The target was type III pantothenate kinase from Eubacteriales.

Target sequence: MILAIDIGNTTVTLGGVRTAPQQAYSLEFTARIDINHTWSASQYESAIEQLFEDKNLSPSDFQGVIISSVVPSVLTLLQECVRNLFGTEPLLVTSKSDLGMTFSIPEPEKVGRDRLVDAAWAAAHYPLPVITVDLGTATTFNVIRENSVFCGGAIAPGLDMGLGALSERTAQLPRLDLQIPKRIIGRNTEECILSGTIVGMAAMLDGMVQRIEAELGSPATLILTGGAARFVEPLVLHPHIYDPNLLLKGLAFLCERNCAN

Starting nanobody, numbered sequentially like the target: QVQLVESGGGLVQAGGSLRLSCAASESLSSFNKMGWFRQAPGPEREFVATIVISDGKTYYRNSVKGRFTISRDNAKNTVYLQMNNMKPEDTAVYYCAALDKGFQNFNKNSSYWGQGTQVTVSS

Folding the sequences together gives this model.
Amino acid sequence: MILAIDIGNTTVTLGGVRTAPQQAYSLEFTARIDINHTWSASQYESAIEQLFEDKNLSPSDFQGVIISSVVPSVLTLLQECVRNLFGTEPLLVTSKSDLGMTFSIPEPEKVGRDRLVDAAWAAAHYPLPVITVDLGTATTFNVIRENSVFCGGAIAPGLDMGLGALSERTAQLPRLDLQIPKRIIGRNTEECILSGTIVGMAAMLDGMVQRIEAELGSPATLILTGGAARFVEPLVLHPHIYDPNLLLKGLAFLCERNCAN
Amino acid sequence: QVQLVESGGGLVQAGGSLRLSCAASESLSSFNKMGWFRQAPGPEREFVATIVISDGKTYYRNSVKGRFTISRDNAKNTVYLQMNNMKPEDTAVYYCAALDKGFQNFNKNSSYWGQGTQVTVSS
Repeated sequence: MILAIDIGNTTVTLGGVRTAPQQAYSLEFTARIDINHTWSASQYESAIEQLFEDKNLSPSDFQGVIISSVVPSVLTLLQECVRNLFGTEPLLVTSKSDLGMTFSIPEPEKVGRDRLVDAAWAAAHYPLPVITVDLGTATTFNVIRENSVFCGGAIAPGLDMGLGALSERTAQLPRLDLQIPKRIIGRNTEECILSGTIVGMAAMLDGMVQRIEAELGSPATLILTGGAARFVEPLVLHPHIYDPNLLLKGLAFLCERNCAN
Repeated sequence: QVQLVESGGGLVQAGGSLRLSCAASESLSSFNKMGWFRQAPGPEREFVATIVISDGKTYYRNSVKGRFTISRDNAKNTVYLQMNNMKPEDTAVYYCAALDKGFQNFNKNSSYWGQGTQVTVSS
């Protein structure tokens, strides 16, 4: 299987993805390590070793290792960990990687690595044009046209960011965990917050997709993913596919596509 | 079928040196990488040193950096591990491994493994 590593702003996500020729990829495990900016490479290495011990895994269970990162300092530390544990250089996702896509935007190197991964998987596995919506720390839209051309997208605040802003900006609004609201017209403050945040996100997604399709001049395949997507996906009216493991499968796909010879 | 034959194991005193050899049954150029792994009682095999055949880049586990050197002789289809300033914690069975082209990392199912050679470091 492939060890897929996503270095986000707050967490390192690790996934073991079993790949098979001409078959669906399967996620064998996931794990998370909180980012600690005071940690050395040896501390991340020890955390990964403990994870492998707990799951009865070893470096030799993985035929490849790939990293996507938005945090350069942590990337350097994780590259050292992979060298020390595996005796190999990990593959890195960049705009120069073999993504199976071309770009019609001016600065592809400035696109977040996670957005490139989501787009690459979608472009290869779903009918084009395709729109991916990743409901993570930010809500990101990626648009890929026929002939696998990445033509841009949109970035909005994520659900948890919105809830955090409400509690921080008002003395009376509580911190809430995400949950699907019982009704759209809330009857108390908690219901109003959940409706505005979660149902409002679904309505924004529907409206954005309609506008993107109009700009494209055709219908598009809509793919929803990200950690918060399970709360929003049931409320989205536009026909769509829910793929909660898009990023990790995308990393494994790119690892196999970019295997060194 | 690819075969790997290790030699050069044995008993050495702490601070001593030992050189392991791994003879491959075919040209080294047919592989992406070769390497040395070791297994002490209890834990799984750990990587020790690897070499990329195409460009000669080497990678070492931190605990052996500066003490161990991996090298190759393409004419003899042989990979070496020079082990200097040896410590009791280096005691293990040492395995040679070869990685086919098209694979990135040494793997139980897709890599070739030797039978192993015992290295014992006395204090």

Every structure and binding outcome here came from computational prediction, not measurement.

## Design 1

Incorporating Q104->N in the binder's CDR3 was predicted to boost affinity over the starting design. Glutamine had hydrogen-bonded to target T88 and the backbone of Q63, V65 and E89. Asparagine kept these bonds and the contact with target G64, but lay against C259 instead of V65 and L91. The shorter amide may have fitted more comfortably while still satisfying the exposed backbone. This design became the reference, the best so far and the basis for further substitutions.

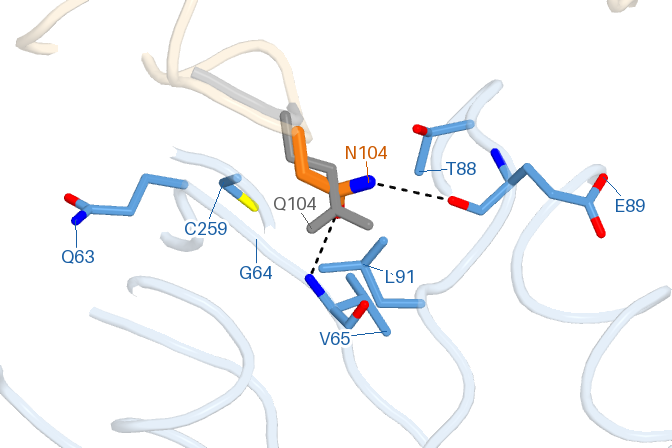
Q104->N beside target Q63, V65, E89 and C259, with the old side chain gray, the new one orange and target residues blue. These views use one predicted model apiece and draw its polar contacts as dashes; the description keeps to bonds found in a majority of the models.

## Design 2

Under T50->R + F103->V, the predicted interaction with the target was strongly disfavoured. In the reference, T50 in CDR2 hydrogen-bonded to the backbone of target G87, and F103 in CDR3 rested against target Q63. The variant could not be placed reliably. Arginine may have been too long for so close an approach, or valine too small to replace the ring, but the effects could not be separated.

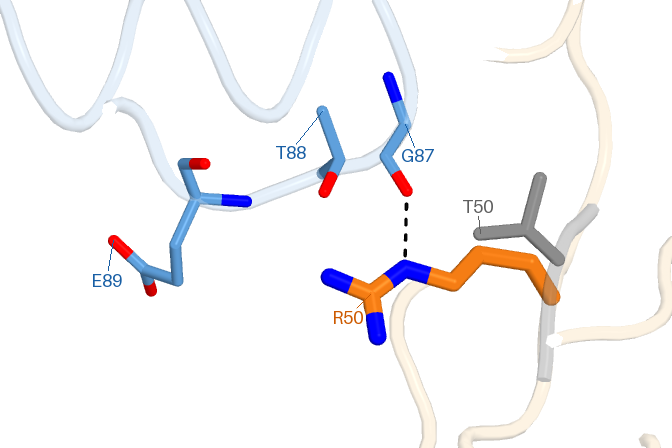
T50->R near target G87, T88 and E89.

## Design 3

Versus the reference, G102->Y was predicted to bind far worse. This CDR3 glycine only grazed target C259 and A260, and with tyrosine no dependable binding mode emerged. Glycine permits tight approaches and unusual backbone angles, so a large ring could have crowded the target helix or reshaped the loop.

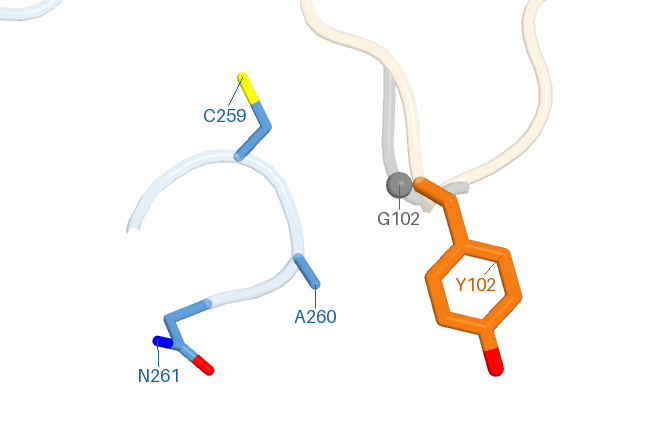
G102->Y near target C259, A260 and N261.

## Design 4

N107->S in CDR3 seemed to help predicted binding. Asparagine had hydrogen-bonded to the backbone of target S60 and D61 and touched Q63, whereas serine kept only the Q63 contact. Binder N104 also lost its bond to the target E89 backbone, and binder K108 its salt bridge with target D61. The contacts did not explain the gain, although a smaller side chain may have let the loop settle more easily. This design became the reference.

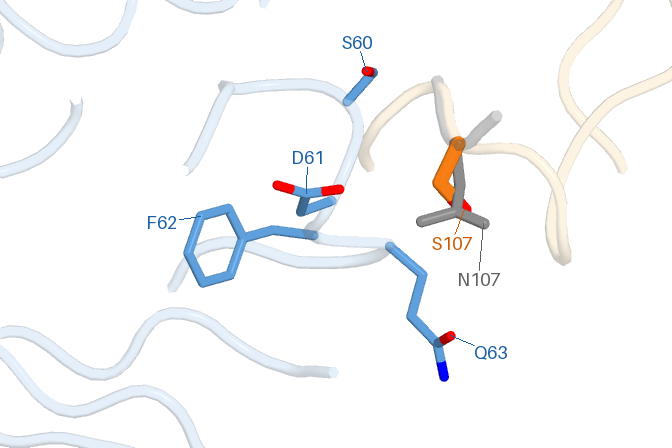
N107->S beside target S60, D61, F62 and Q63.

## Design 5

With T50->S + N105->F, the computed affinity fell sharply, and the binder's position became uncertain. N105 in CDR3 had hydrogen-bonded to the backbone of target P59, F62 and Q63 while nestling against Q63, F86 and T88. A phenylalanine side chain cannot supply an amide's hydrogen bonds, which offered a likely explanation. Serine retained the hydroxyl that T50 could offer target G87, but loss of the methyl group may also have contributed.

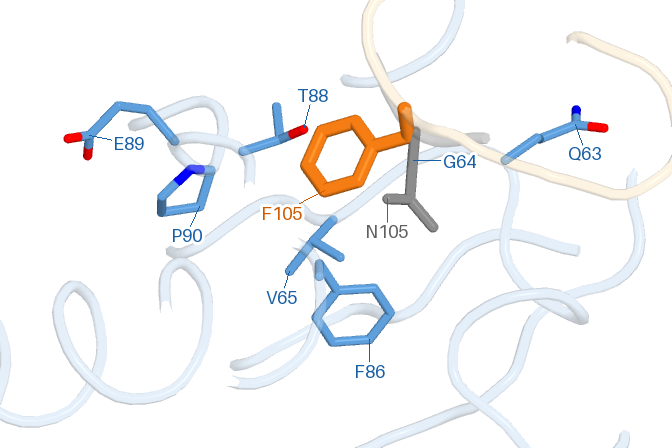
N105->F among target Q63, V65, F86 and T88.

## Design 6

Incorporating Y59->H + F106->T was predicted to reduce affinity greatly, and left no convincing complex. Binder Y59 in CDR2 had lain against target R83 and G87 and hydrogen-bonded to E89, a reach that the shorter histidine might not match. F106 in CDR3 only brushed target P59, S60 and F62, but its ring may have supported the loop itself. Either substitution could have been responsible.

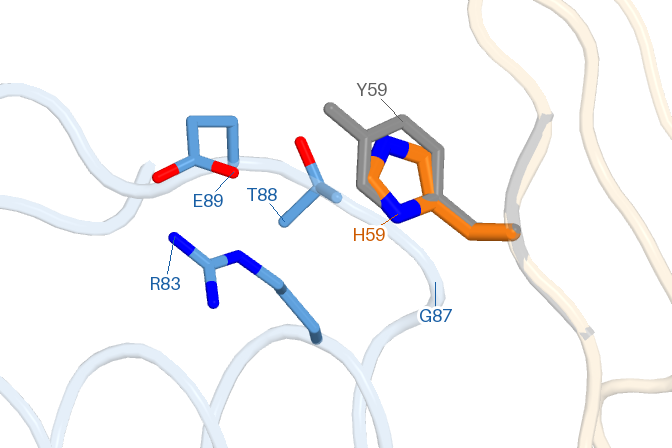
Y59->H, laid onto the reference pose, near target R83, G87 and E89.

## Design 7

Under T50->H, the modelled interaction was heavily disfavoured, with no trustworthy placement on the target. This time position 50 changed alone. Threonine's short side chain had bonded to the backbone of target G87. Histidine can also form hydrogen bonds, but its ring probably could not do so in the same space. Together with the arginine and serine designs, this suggested a need for threonine's particular shape, though only histidine was tested in isolation.

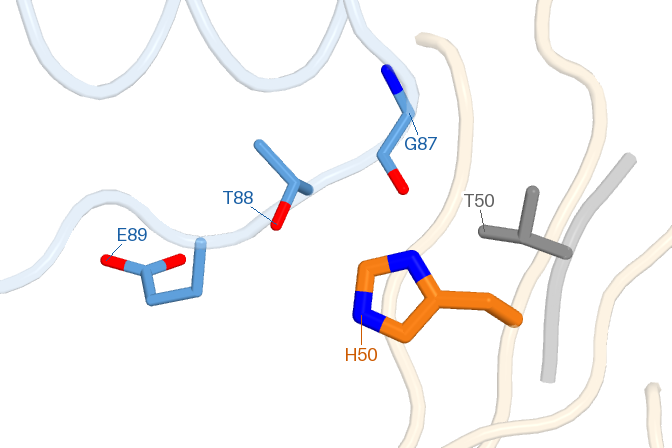
T50->H near target G87, T88 and E89.

## Design 8

Versus the reference, F103->K + N104->P was expected to bind much worse, and its pose was unresolved. Binder N104 had used its main chain to bond with target Q63 and T88, and its side chain to reach the V65 backbone. Proline has neither a backbone NH nor a side-chain amide, so it plausibly disrupted this network. Lysine simultaneously replaced the ring lying against target Q63 with a flexible, charged chain, leaving the cause ambiguous.

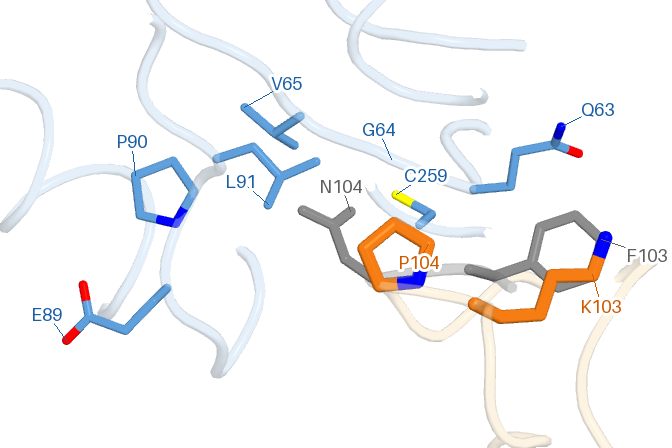
F103->K + N104->P beside target Q63, G64, V65 and C259.

## Design 9

N32->M + N104->H seemed to hurt predicted binding badly. In CDR1, N32 had no steady target contact, and methionine just skimmed target N261. Histidine at 104 kept the main-chain bonds to target Q63 and T88 and added contacts with V65, P90 and L91, but hydrogen-bonded to the backbone of E89 instead of V65. Broader contact evidently did not ensure a better fit. The lost V65 bond may have mattered, though methionine could not be ruled out.

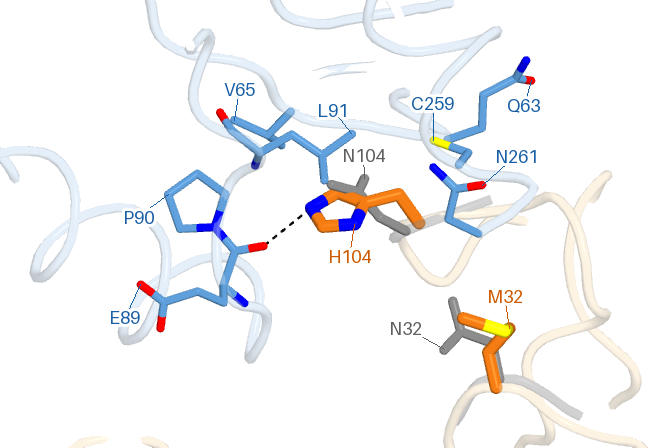
N32->M + N104->H near target V65, E89, L91 and N261.

## Design 10

With N105->I, predicted affinity dropped steeply, and the binder found no reliable seat. Isoleucine is close to asparagine in size, but it is branched and nonpolar, and cannot replace the side-chain bonds to the backbone of target P59 and F62. This single substitution supported the reading of design 5: despite the nearby target F86, the site appeared to need a polar partner.

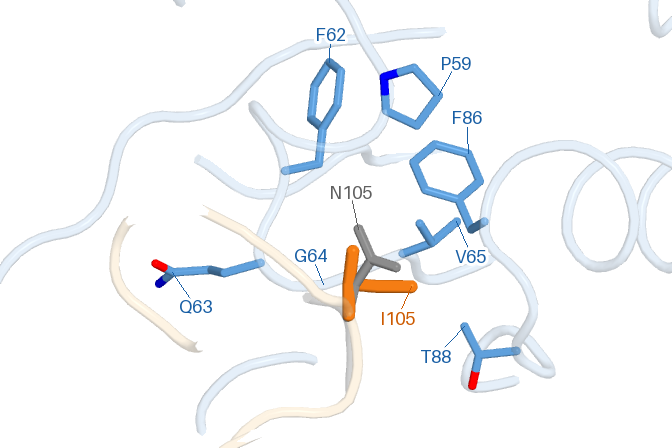
N105->I among target P59, F62, Q63 and F86.

## Design 11

Incorporating S107->R was predicted to weaken binding severely. Serine had simply rested against target Q63, while the arginine variant gave no credible pose. Although target D61 offered a negative charge nearby, the long side chain may have had too little room. The order at this position, serine ahead of asparagine and arginine well behind serine, was consistent with a preference for small size.

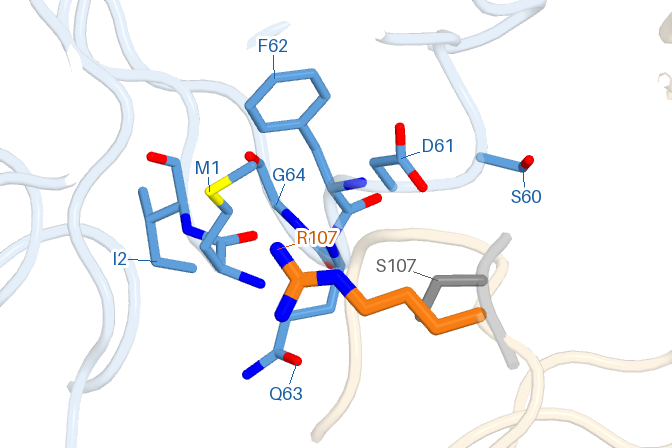
S107->R, laid onto the reference pose, near target S60, D61 and Q63.

## Design 12

Under N32->Y + K33->A in CDR1, the predicted interaction was favoured. Position 32 made no lasting target contact before or after, and alanine gave up the hydrogen bond from K33 to target T88. Elsewhere, binder N105 gained contact with target V65. The substitutions may have acted indirectly by letting CDR3 sit more snugly, but neither could be credited alone. Both were carried forward in the new reference.

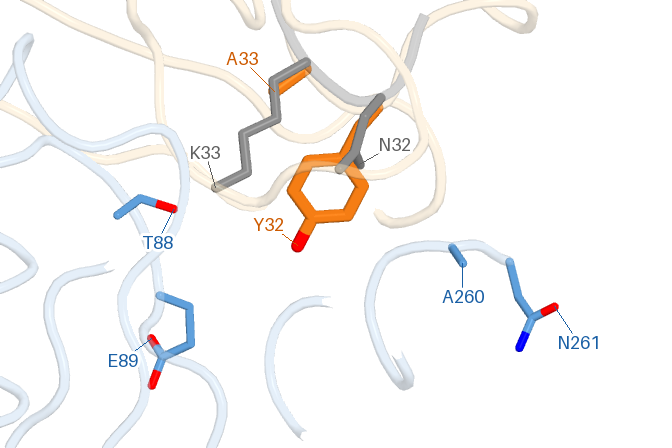
N32->Y + K33->A near target T88, E89, A260 and N261.

## Design 13

Versus the reference, Y59->G + N104->D was predicted to bind far more weakly, with no well-defined complex. Glycine removed the binder side chain that had met target R83, G87 and E89. Aspartate preserved the shape of N104 but exchanged its hydrogen-bond donor for a negative charge, a poor match for a backbone carbonyl such as that of target V65. Either change could have accounted for the decline.

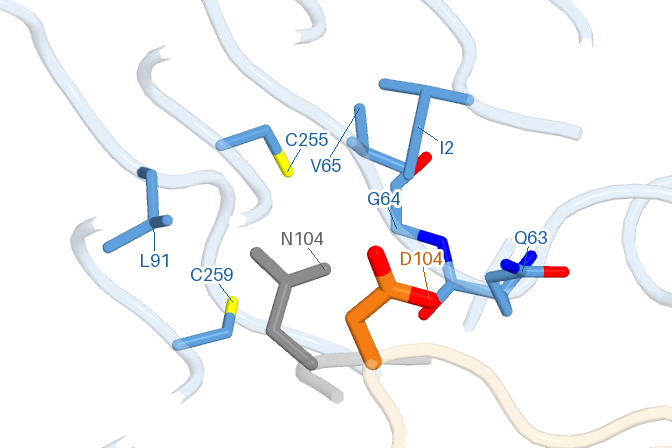
N104->D, laid onto the reference pose, near target Q63, V65, L91 and C259.

## Design 14

F103->T + S110->N, both in CDR3, seemed to hurt predicted binding. Threonine still touched target Q63, as phenylalanine had, and asparagine formed a hydrogen bond to Q63 where serine had only leaned against it. Binder K108 also gained a backbone bond and side-chain contact with target S60, and recovered its salt bridge with D61. These additions did not explain the setback. Perhaps the ring at 103 had covered Q63 better or steadied the loop.

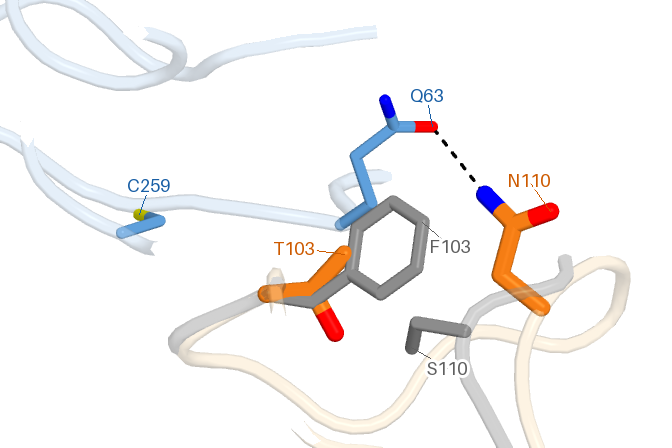
F103->T + S110->N near target Q63 and C259.

## Design 15

With N104->F, the modelled affinity fell a long way, and the binder could not be positioned with confidence. Asparagine had fitted against target G64 and C259 while bonding to the V65 backbone. Phenylalanine added bulk and removed the polar group. Glutamine had also been workable here, whereas designs with proline, histidine or aspartate had fared poorly, so a neutral amide appeared to suit the site best.

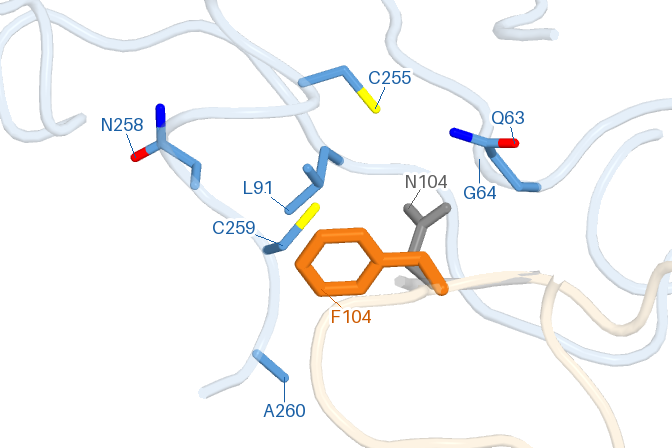
N104->F among target Q63, G64, L91 and C259.

## Design 16

Incorporating F103->T + S110->L was predicted to lower affinity drastically. Both positions still contacted target Q63, so lost contacts were no explanation. The loss exceeded that of design 14, which differed only in having asparagine at 110. With threonine at 103, a polar residue at 110 therefore seemed preferable to leucine, perhaps because it could hydrogen-bond to Q63.

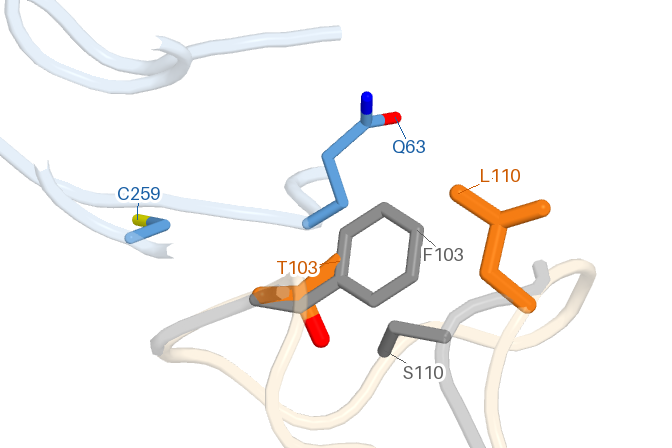
F103->T + S110->L near target Q63 and C259.

## What the predictions favoured

Design 12 was the best overall, carrying N32->Y + K33->A + Q104->N + N107->S. It had a confidently modelled interface and was predicted to bind far better than the starting nanobody.

Final sequence: QVQLVESGGGLVQAGGSLRLSCAASESLSSFYAMGWFRQAPGPEREFVATIVISDGKTYYRNSVKGRFTISRDNAKNTVYLQMNNMKPEDTAVYYCAALDKGFNNFSKNSSYWGQGTQVTVSS

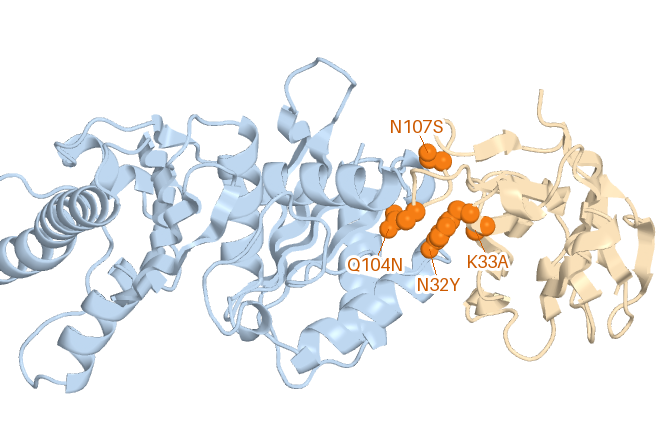
The whole final complex, with the target pale blue, the binder pale orange and side chains that differ from the start as orange spheres.

The predictions favoured a binder that satisfied the target's exposed backbone with compact polar groups. In CDR3, N104 bonded to target Q63, V65 and T88, and N105 to P59, F62 and Q63. Asparagine was the preferred residue at both positions. Glycine at 102 made a backbone bond with target C259, while F103 and the small serines at 107 and 110 gathered around target Q63.

A second patch centred on target G87. It suited a threonine at binder position 50 for the backbone hydrogen bond, flanked by aromatic residues: Y59 reached target R83 and E89, and framework F47 covered N84 to G87. Framework E44 touched target S58, though neither framework position was varied. In CDR1, Y32 and A33 were favoured as a pair without steady target contacts.

The predictions argued against bulky replacements at binder positions 50, 102, 104 and 107, and against nonpolar side chains at 104, 105 and probably 110. Paired substitutions also cautioned against giving up the rings at 59, 103 and 106. Extra contacts, even a salt bridge to target D61, were a poorer guide than a close fit that preserved the central backbone hydrogen bonds.